Interviewer: The target is a cell wall hydrolase autolysin from Cyanobacteriota, possibly just one domain of it, and the binder is an antibody Fv.

Target: MRRRGKQWGGFILTLMAVLMLASPAQAQRTRVIQAPAPYNACNLRSAGGIQYRVVGTFRNGVAVTLLGESGRGWYRVQVGEEIGWMARQCLGL

Starting design: VH: QVQLVESGGGVVQPGGSLRLSCAASGFTFSNSEMHWVRQVPGKGLEWVAIIDYYGDDKYYADSVQGRFTISRDNSKKTLFLRMNSLRAEDTAVYYCAKNYFLDYVLDYWGQGTLVTVSS VL: DIQMTQSPSTLSASVGDRVTITCRASQGIHNVLAWYQQKPGKAPKLLIYKAALLQSGVPSRFSGSGSGTEFTLTITSLQPEDFATYYCQQYDQKFTFGQGTKVEIK

The predicted pose of the binder on its target:
Amino acid sequence: MRRRGKQWGGFILTLMAVLMLASPAQAQRTRVIQAPAPYNACNLRSAGGIQYRVVGTFRNGVAVTLLGESGRGWYRVQVGEEIGWMARQCLGL
Amino acid sequence: QVQLVESGGGVVQPGGSLRLSCAASGFTFSNSEMHWVRQVPGKGLEWVAIIDYYGDDKYYADSVQGRFTISRDNSKKTLFLRMNSLRAEDTAVYYCAKNYFLDYVLDYWGQGTLVTVSS
Amino acid sequence: DIQMTQSPSTLSASVGDRVTITCRASQGIHNVLAWYQQKPGKAPKLLIYKAALLQSGVPSRFSGSGSGTEFTLTITSLQPEDFATYYCQQYDQKFTFGQGTKVEIK
Repeated sequence: MRRRGKQWGGFILTLMAVLMLASPAQAQRTRVIQAPAPYNACNLRSAGGIQYRVVGTFRNGVAVTLLGESGRGWYRVQVGEEIGWMARQCLGL
Repeated sequence: QVQLVESGGGVVQPGGSLRLSCAASGFTFSNSEMHWVRQVPGKGLEWVAIIDYYGDDKYYADSVQGRFTISRDNSKKTLFLRMNSLRAEDTAVYYCAKNYFLDYVLDYWGQGTLVTVSS
Repeated sequence: DIQMTQSPSTLSASVGDRVTITCRASQGIHNVLAWYQQKPGKAPKLLIYKAALLQSGVPSRFSGSGSGTEFTLTITSLQPEDFATYYCQQYDQKFTFGQGTKVEIK
């Protein structure tokens, strides 16, 4: 009389794919505001350029998430609930 | 106490060049975005250029793009406008001005320097 | 680009009059508008920013209002020193002046 074993191989591949998608690349999109003295703060603007309206001002040490769009030294970012554009000098880029 | 003093204006032929200077005092120059604004005598105001605190980012009116260069020397508290390929329509009084902190208004202006482009 | 149109181009008034100048933007500019006063041979002087906020040292007879595309500057009791040219400026996108309004003595 013969008994059969059980197998669980399929679930390991799913867990590995999820872990690989949560890679360090997402952590590298986070910056910290680092304006030089004496301001120690940076403007968030409605578009990428000093010709555009300031929508908020944020102190050094505040976390900034890069949203992927950039050009001419300006980066589209999220700071708290606000979305706008910030100069590369503010982001250490 | 804020003071902005323009210099370097004069008469120049079409195609010529000039460099304007603006000496600043009575405020922390490196904390201000700086502007050039011009006015044809007896006419309205036309914005020309802006430069950020550090001198890294600059923006120009379409009418001067590629011919004018704004720059600053924060150690000397001086703003500059180099004007190349000058045309008759560039004849104007040129003002330097500073923005109000955080609000982007031209709260203080110099008294201007006249540039005349004529044959 | 945003065009700024002032009206009227010239206005004749007497001391004590209430004067209203309008400025229209070709597209919405929120409240991001300034008013300047200029006397002959002088640099412009900031009066009002963010459509309605008085600059320090500006007399309370000056007031501003509006948002979006339509803005007004009002002088509630014109004084002799108020005969000048007035400019609006949008600073929402780039920097555009209106063509000016000259306020002359009647």

With each chain numbered sequentially, how does the design sit?

Designer: The complexes are models, and every outcome is predicted from them, not measured. Heavy CDR-H1 and CDR-H2 reach the target's P36–Y39 loop, while CDR-H2 also meets target I50, Q51, W74 and Q89. Heavy E33 and Y104 engage R45 on a target strand, and light CDR-L3 runs along the target's Q51–R53 loop segment.

Interviewer: Heavy L102, in CDR-H3, rests against target T57. If I introduce L102T, does predicted binding go down?

Designer: No, it goes up, and this variant becomes the incumbent. Threonine still meets T57, and its smaller, polar side chain may suit that strand better. Heavy T28 and N31 gain contacts around target A37 and P38, while heavy Y53 leaves target Y39 and heavy Y54 leaves P36.

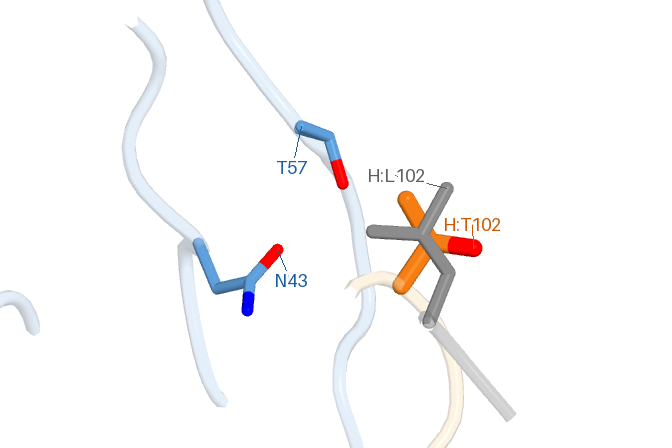
Heavy L102T near target N43 and T57, with the old side chain gray, the new one orange and target residues blue. Dashes in these pictures mark polar contacts in a single prediction; a bond that most other predictions lack is treated as absent in the text.

Interviewer: Light D92 has a salt bridge and a backbone hydrogen bond with target R53, and light Q93 touches target Y52. Would D92V with Q93E leave predicted binding unaffected?

Designer: No, it would drop sharply, and the model finds no reliable placement. Valine cannot pair with arginine's charge, which may matter, but either replacement could contribute.

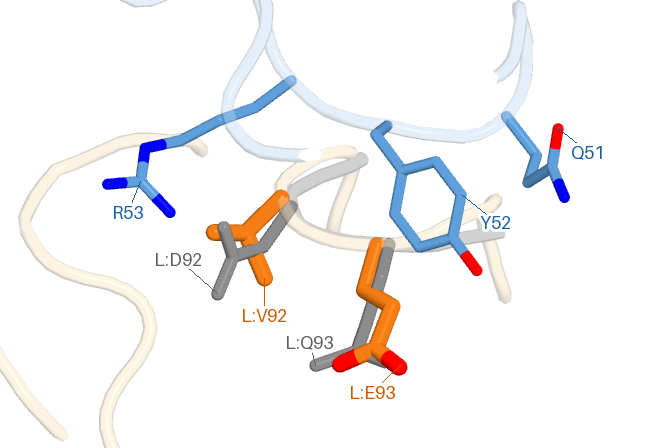
Light D92V and Q93E, laid onto the earlier pose, beside target Q51, Y52 and R53.

Interviewer: In CDR-H2, heavy D52 grazes target I50 and Q89, and heavy Y54 now leans on Q89. Weaker or stronger with D52M and Y54N?

Designer: Far weaker in the prediction, again without a trustworthy pose. Methionine might crowd the loop, or the lost ring might matter; this pair cannot separate them.

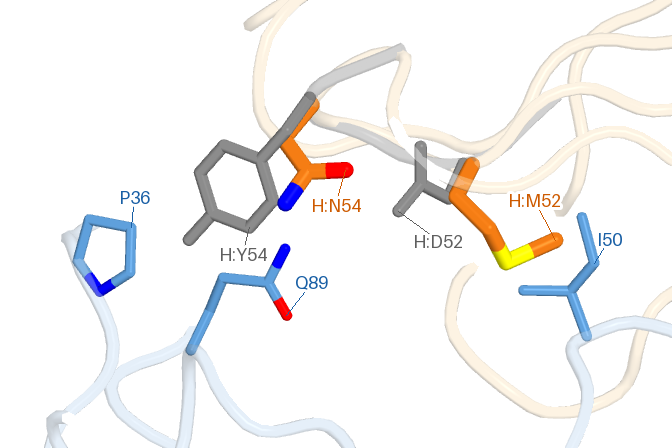
Heavy D52M and Y54N, laid onto the earlier pose, near target P36, I50 and Q89.

Interviewer: Heavy Y59 lies against target Q51, and heavy T102 against T57. With Y59M and T102V, does modeled binding fall?

Designer: Yes, it drops. Methionine keeps the Q51 contact, but valine only skims target V54 and T57, and heavy Y104 loses touch with Q51. Both replacements remove a hydroxyl, so these polar neighbors may prefer polar partners.

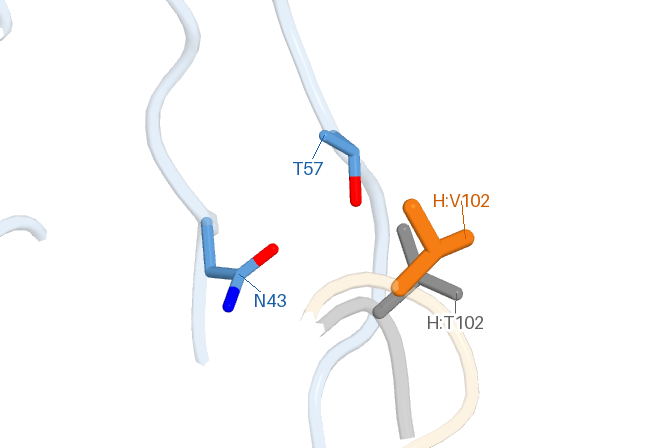
Heavy T102V beside target N43 and T57.

Interviewer: Is it true that light D92S alone, replacing the aspartate paired with target R53, would leave predicted binding unaffected?

Designer: No, it would drop. The backbone hydrogen bond survives, but the salt bridge goes, the pose shifts, and light V32 comes away from R53. As a lone replacement, it suggests that the acid helps hold this arginine in place.

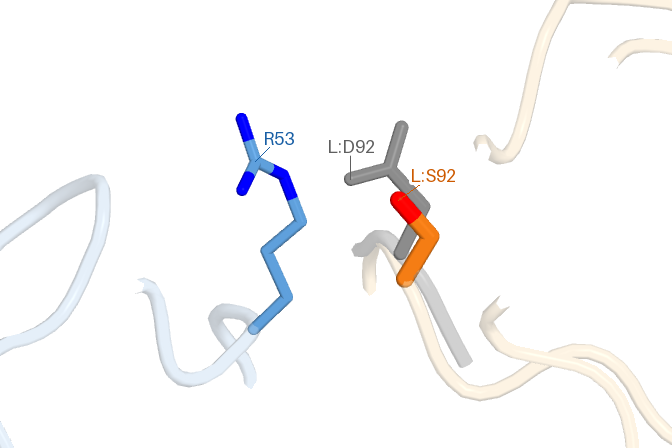
Light D92S beside target R53.

Interviewer: Heavy N31 hydrogen-bonds to the backbone of target A37 and touches P38 and Y39, while heavy Y100 has no consistent target contact. Weaker or stronger with N31S and Y100R?

Designer: Stronger, by prediction, so both enter the incumbent. Serine keeps the A37 bond and the Y39 contact but gives up P38. Arginine makes no lasting contact either. The contacts don't explain the gain, and neither replacement can claim it alone.

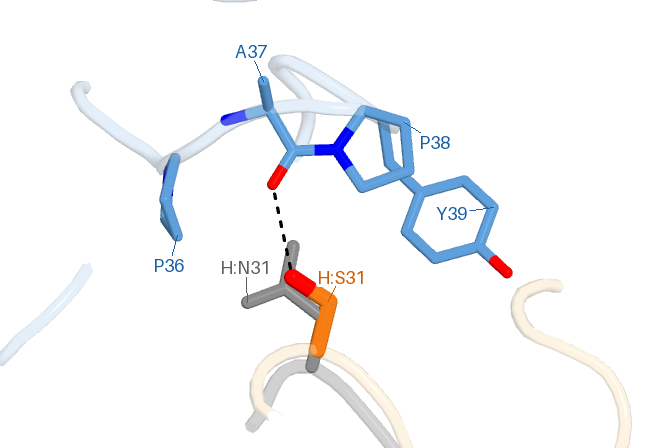
Heavy N31S alongside target P36, A37, P38 and Y39.

Interviewer: Heavy E33 forms a salt bridge with target R45, and light Y91 just brushes R53. If I introduce E33H and Y91V, does predicted binding go down?

Designer: Yes. Histidine rests on target I50 instead of pairing with R45, and valine remains marginal. Heavy D56 also loses its bonds to target R88 and Q89, and heavy T102 leaves T57. The missing charge pair may contribute, but the disturbance is wider.

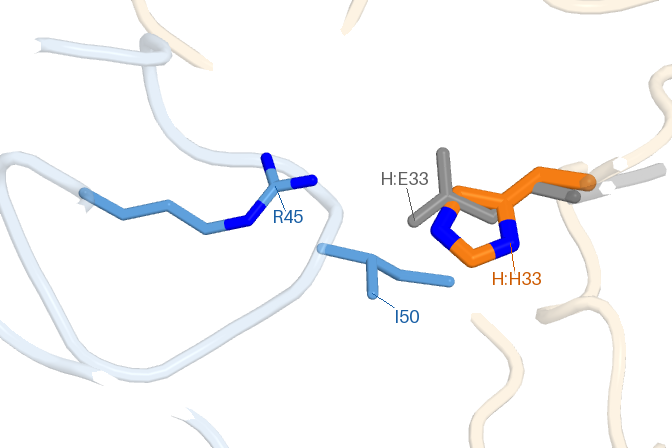
Heavy E33H near target R45 and I50.

Interviewer: Heavy T28 sits against target P38. Would T28Y leave expected binding unaffected?

Designer: Yes, essentially, so the incumbent stands. Tyrosine touches the same proline, and its extra bulk apparently finds nothing more to use.

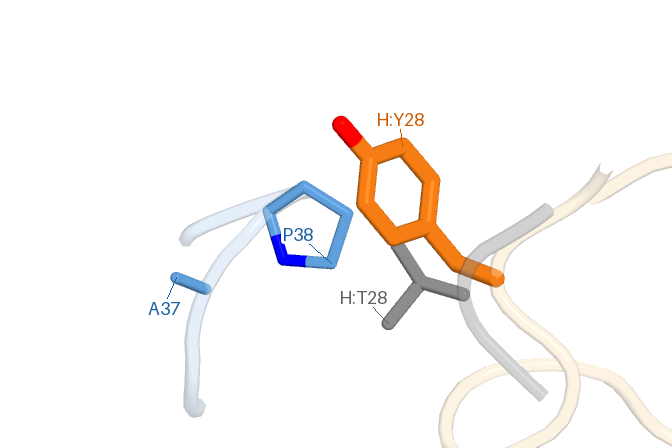
Heavy T28Y beside target A37 and P38.

Interviewer: Heavy F101 now nestles against target Y39, A41 and T57, with a backbone hydrogen bond to N43. Light H30 touches target R53. Weaker or stronger with F101N and H30F?

Designer: Weaker, the model says. Light F30 still meets R53, but heavy N101 retains only Y39. Heavy Y53 gains contacts with Y39 and N43, while hydrogen bonds to target A37 and W74 disappear. A small polar residue probably cannot fill the ring's place, though H30F may share the cost.

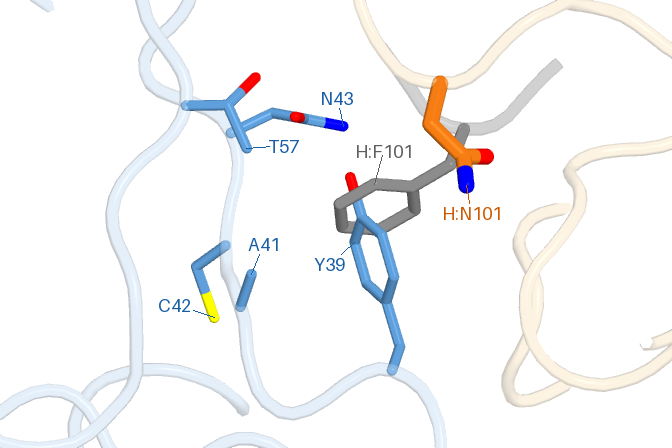
Heavy F101N among target Y39, A41, C42, N43 and T57.

Interviewer: Heavy I50, in CDR-H2, meets the target's own I50. Does heavy I50W lower predicted binding?

Designer: Yes, steeply, and no dependable pose emerges. Tryptophan is hydrophobic too, so the likely trouble is bulk in a snug space.

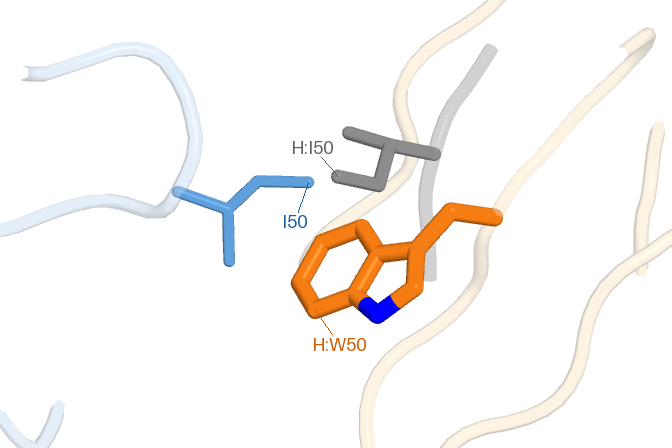
Heavy I50W next to target I50.

Interviewer: Heavy T102 touches target T57, and light D92 pairs with R53. Is it true that T102P with D92L would leave modeled binding unaffected?

Designer: No, it would fall a long way. Proline still meets T57, and leucine lies against R53 with the backbone bond intact. But the salt bridge is gone, light H30 and V32 lose R53, and heavy F101 loses its bond to target N43. The missing acid fits the D92S result, and proline may also distort CDR-H3.

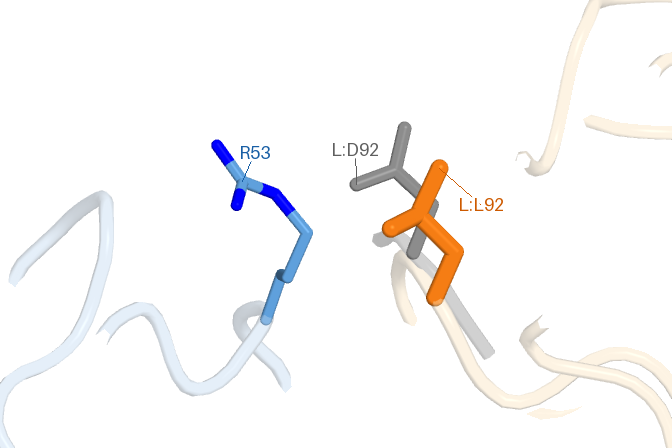
Light D92L beside target R53.

Interviewer: Heavy Y53 touches target P36. Heavy D56 has a salt bridge to R88 and a hydrogen bond to Q89, both on a target helix. Weaker or stronger with Y53F and D56L?

Designer: Neither; the prediction is about level, and the incumbent stays. Phenylalanine has no stable contact, and leucine scarcely reaches R88 and Q89. Those polar bonds look dispensable here, perhaps because water competes for them.

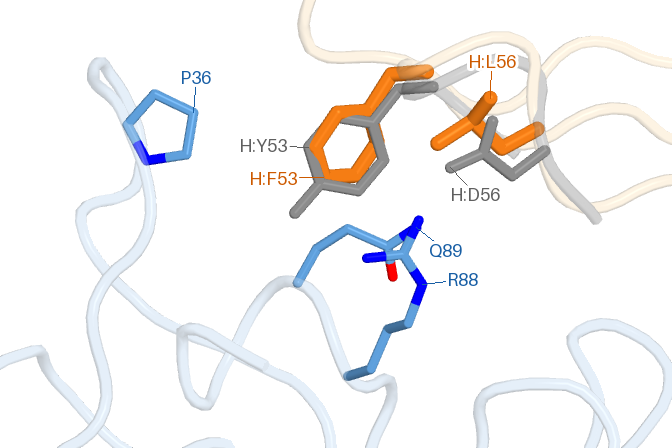
Heavy D56L and Y53F near target P36, R88 and Q89.

Interviewer: Back at heavy T28, against target P38, does T28V bring predicted binding down?

Designer: No, it holds steady, and threonine stays. Valine keeps the P38 contact, so the hydroxyl seems unnecessary.

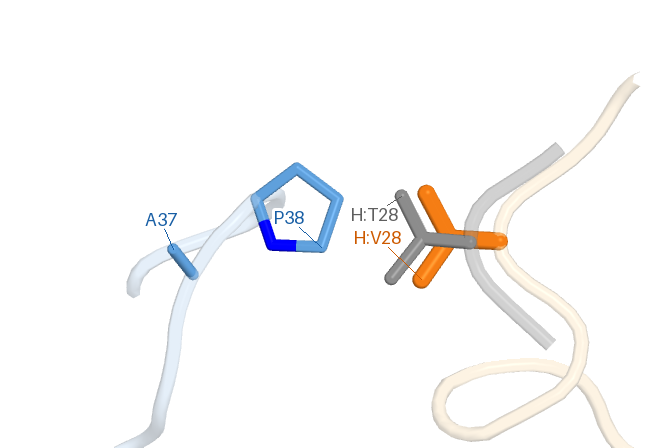
Heavy T28V beside target A37 and P38.

Interviewer: Heavy Y59 contacts target Q51, and light H30 contacts R53. Would Y59H with H30E leave predicted binding unaffected?

Designer: Yes, essentially, so neither is kept. Histidine touches target I50 and hydrogen-bonds to Q51, and glutamate forms a salt bridge with R53, while light F95 loses Q51. The new bonds may merely repay that loss and the cost of shedding water.

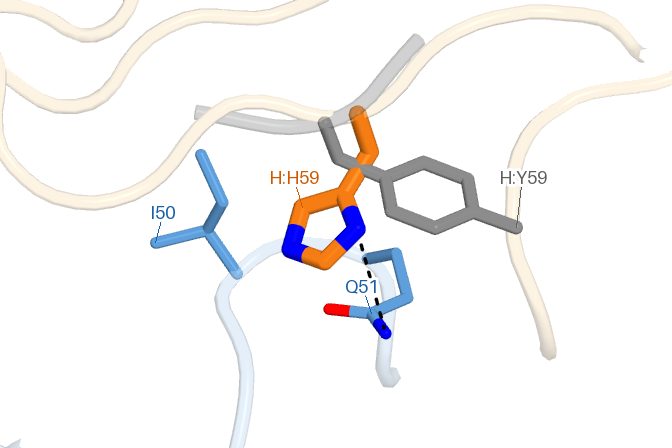
Heavy Y59H beside target I50 and Q51.

Interviewer: Heavy S31 bonds to the backbone of target A37 and touches Y39, and heavy F101 lies against Y39, A41 and T57. Weaker or stronger with S31I and F101Y?

Designer: Weaker in the prediction. Isoleucine touches P38 and Y39 but loses the A37 bond. Tyrosine keeps the old contacts and adds a hydrogen bond to the backbone of target A41. Perhaps the lost bond matters more, or the added hydroxyl fits awkwardly.

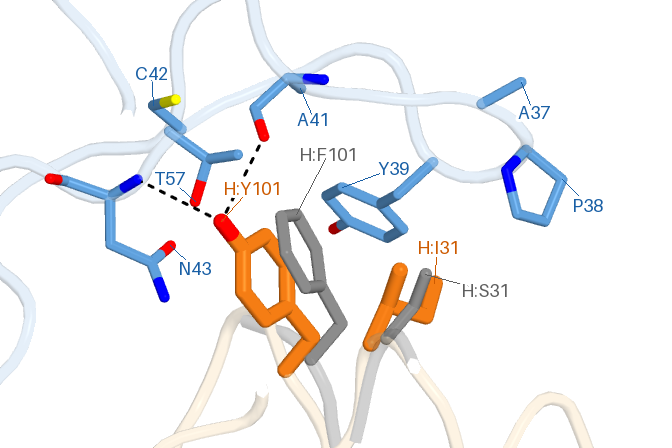
Heavy F101Y and S31I among target A37, P38, Y39, A41, N43 and T57.

Interviewer: Heavy Y54 leans on target Q89, and heavy F101 again has Y39, A41, N43 and T57. If I introduce Y54E and F101L, does predicted binding go down?

Designer: Yes, by a lot. Both new residues keep the same partners, so the contacts don't explain it. Leucine may fill the space less well than a ring, or glutamate may be unwelcome among the acids already in CDR-H2.

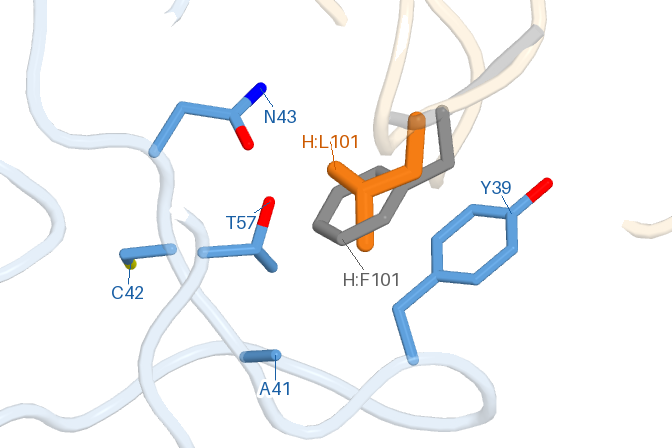
Heavy F101L among target Y39, A41, C42, N43 and T57.

Interviewer: Heavy D56 bonds with target R88 and Q89. Light K94 touches target Q51 and shares a backbone hydrogen bond with it. Would D56E with K94G leave expected binding unaffected?

Designer: No, it would rise, making this variant the incumbent. Glutamate keeps both interactions, and glycine keeps just the backbone bond. The longer acid may reach more comfortably, or removing lysine may ease repulsion from an arginine-rich surface. The credit belongs to the pair.

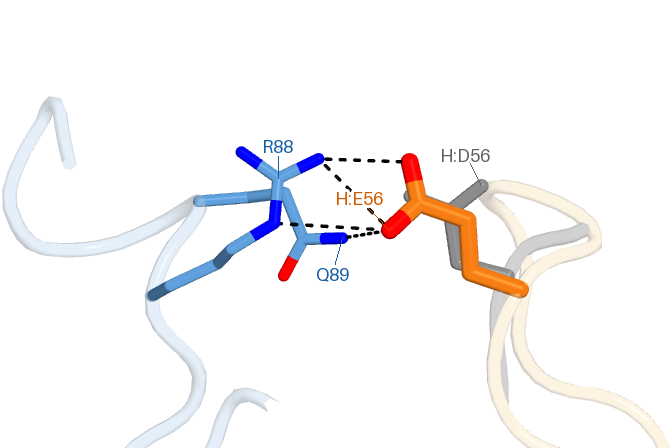
Heavy D56E beside target R88 and Q89.

Interviewer: Heavy Y54 rests on target Q89, and light Y91 grazes R53. Weaker or stronger with Y54G and Y91T?

Designer: Neither, by prediction, so the incumbent holds. Both new residues make only faint contact. Heavy D52 and Y53 pick up Q89, which may compensate, while heavy E33 loses its salt bridge to R45, and heavy E56 and Y104 lose hydrogen bonds to target Q89 and I50. So the Y54 ring and the E33 bridge appear expendable in this setting.

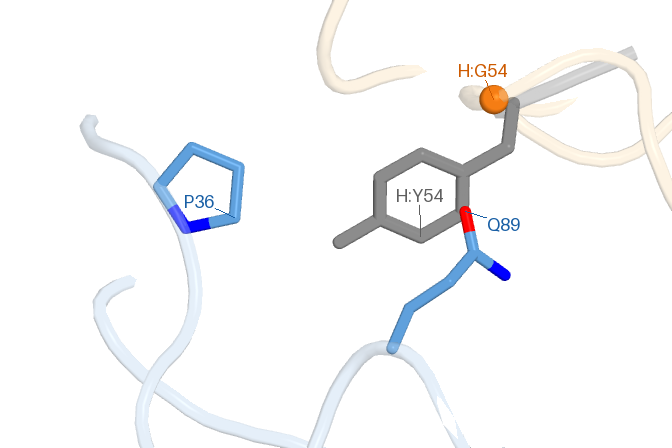
Heavy Y54G near target P36 and Q89.

Interviewer: Which design comes out best overall?

Designer: The one carrying heavy N31S, D56E, Y100R and L102T with light K94G. Its modeled interface is confident, and its predicted binding is far better than the starting design's.

Final design: VH: QVQLVESGGGVVQPGGSLRLSCAASGFTFSSSEMHWVRQVPGKGLEWVAIIDYYGEDKYYADSVQGRFTISRDNSKKTLFLRMNSLRAEDTAVYYCAKNRFTDYVLDYWGQGTLVTVSS VL: DIQMTQSPSTLSASVGDRVTITCRASQGIHNVLAWYQQKPGKAPKLLIYKAALLQSGVPSRFSGSGSGTEFTLTITSLQPEDFATYYCQQYDQGFTFGQGTKVEIK

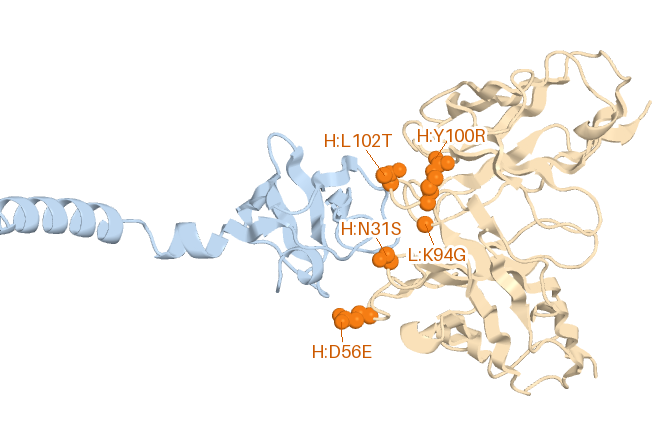
The whole final complex, with the target pale blue, the binder pale orange and side chains that differ from the start as orange spheres.

Interviewer: What does this target want from a binder?

Designer: The predictions favor an acid at light 92 facing target R53, with CDR-L3 bonded backbone to backbone along Q51–R53; glycine suffices for that at light 94. They favor a compact hydrophobic residue at heavy 50 against target I50, and threonine over leucine at heavy 102. With less certainty, since the evidence comes from paired replacements, they favor phenylalanine at heavy 101 against Y39, A41 and T57, and a small hydrogen-bonding residue at heavy 31 for the A37 backbone.

The best model also has heavy E33 and Y104 at target R45, heavy D57 at I50 and W74, and heavy E56 at R88 and Q89, although neither salt bridge there looks indispensable. Heavy 28 is tolerant. The predictions argue against tryptophan at heavy 50, against neutralizing light 92, and against assuming that an extra polar bond means tighter binding.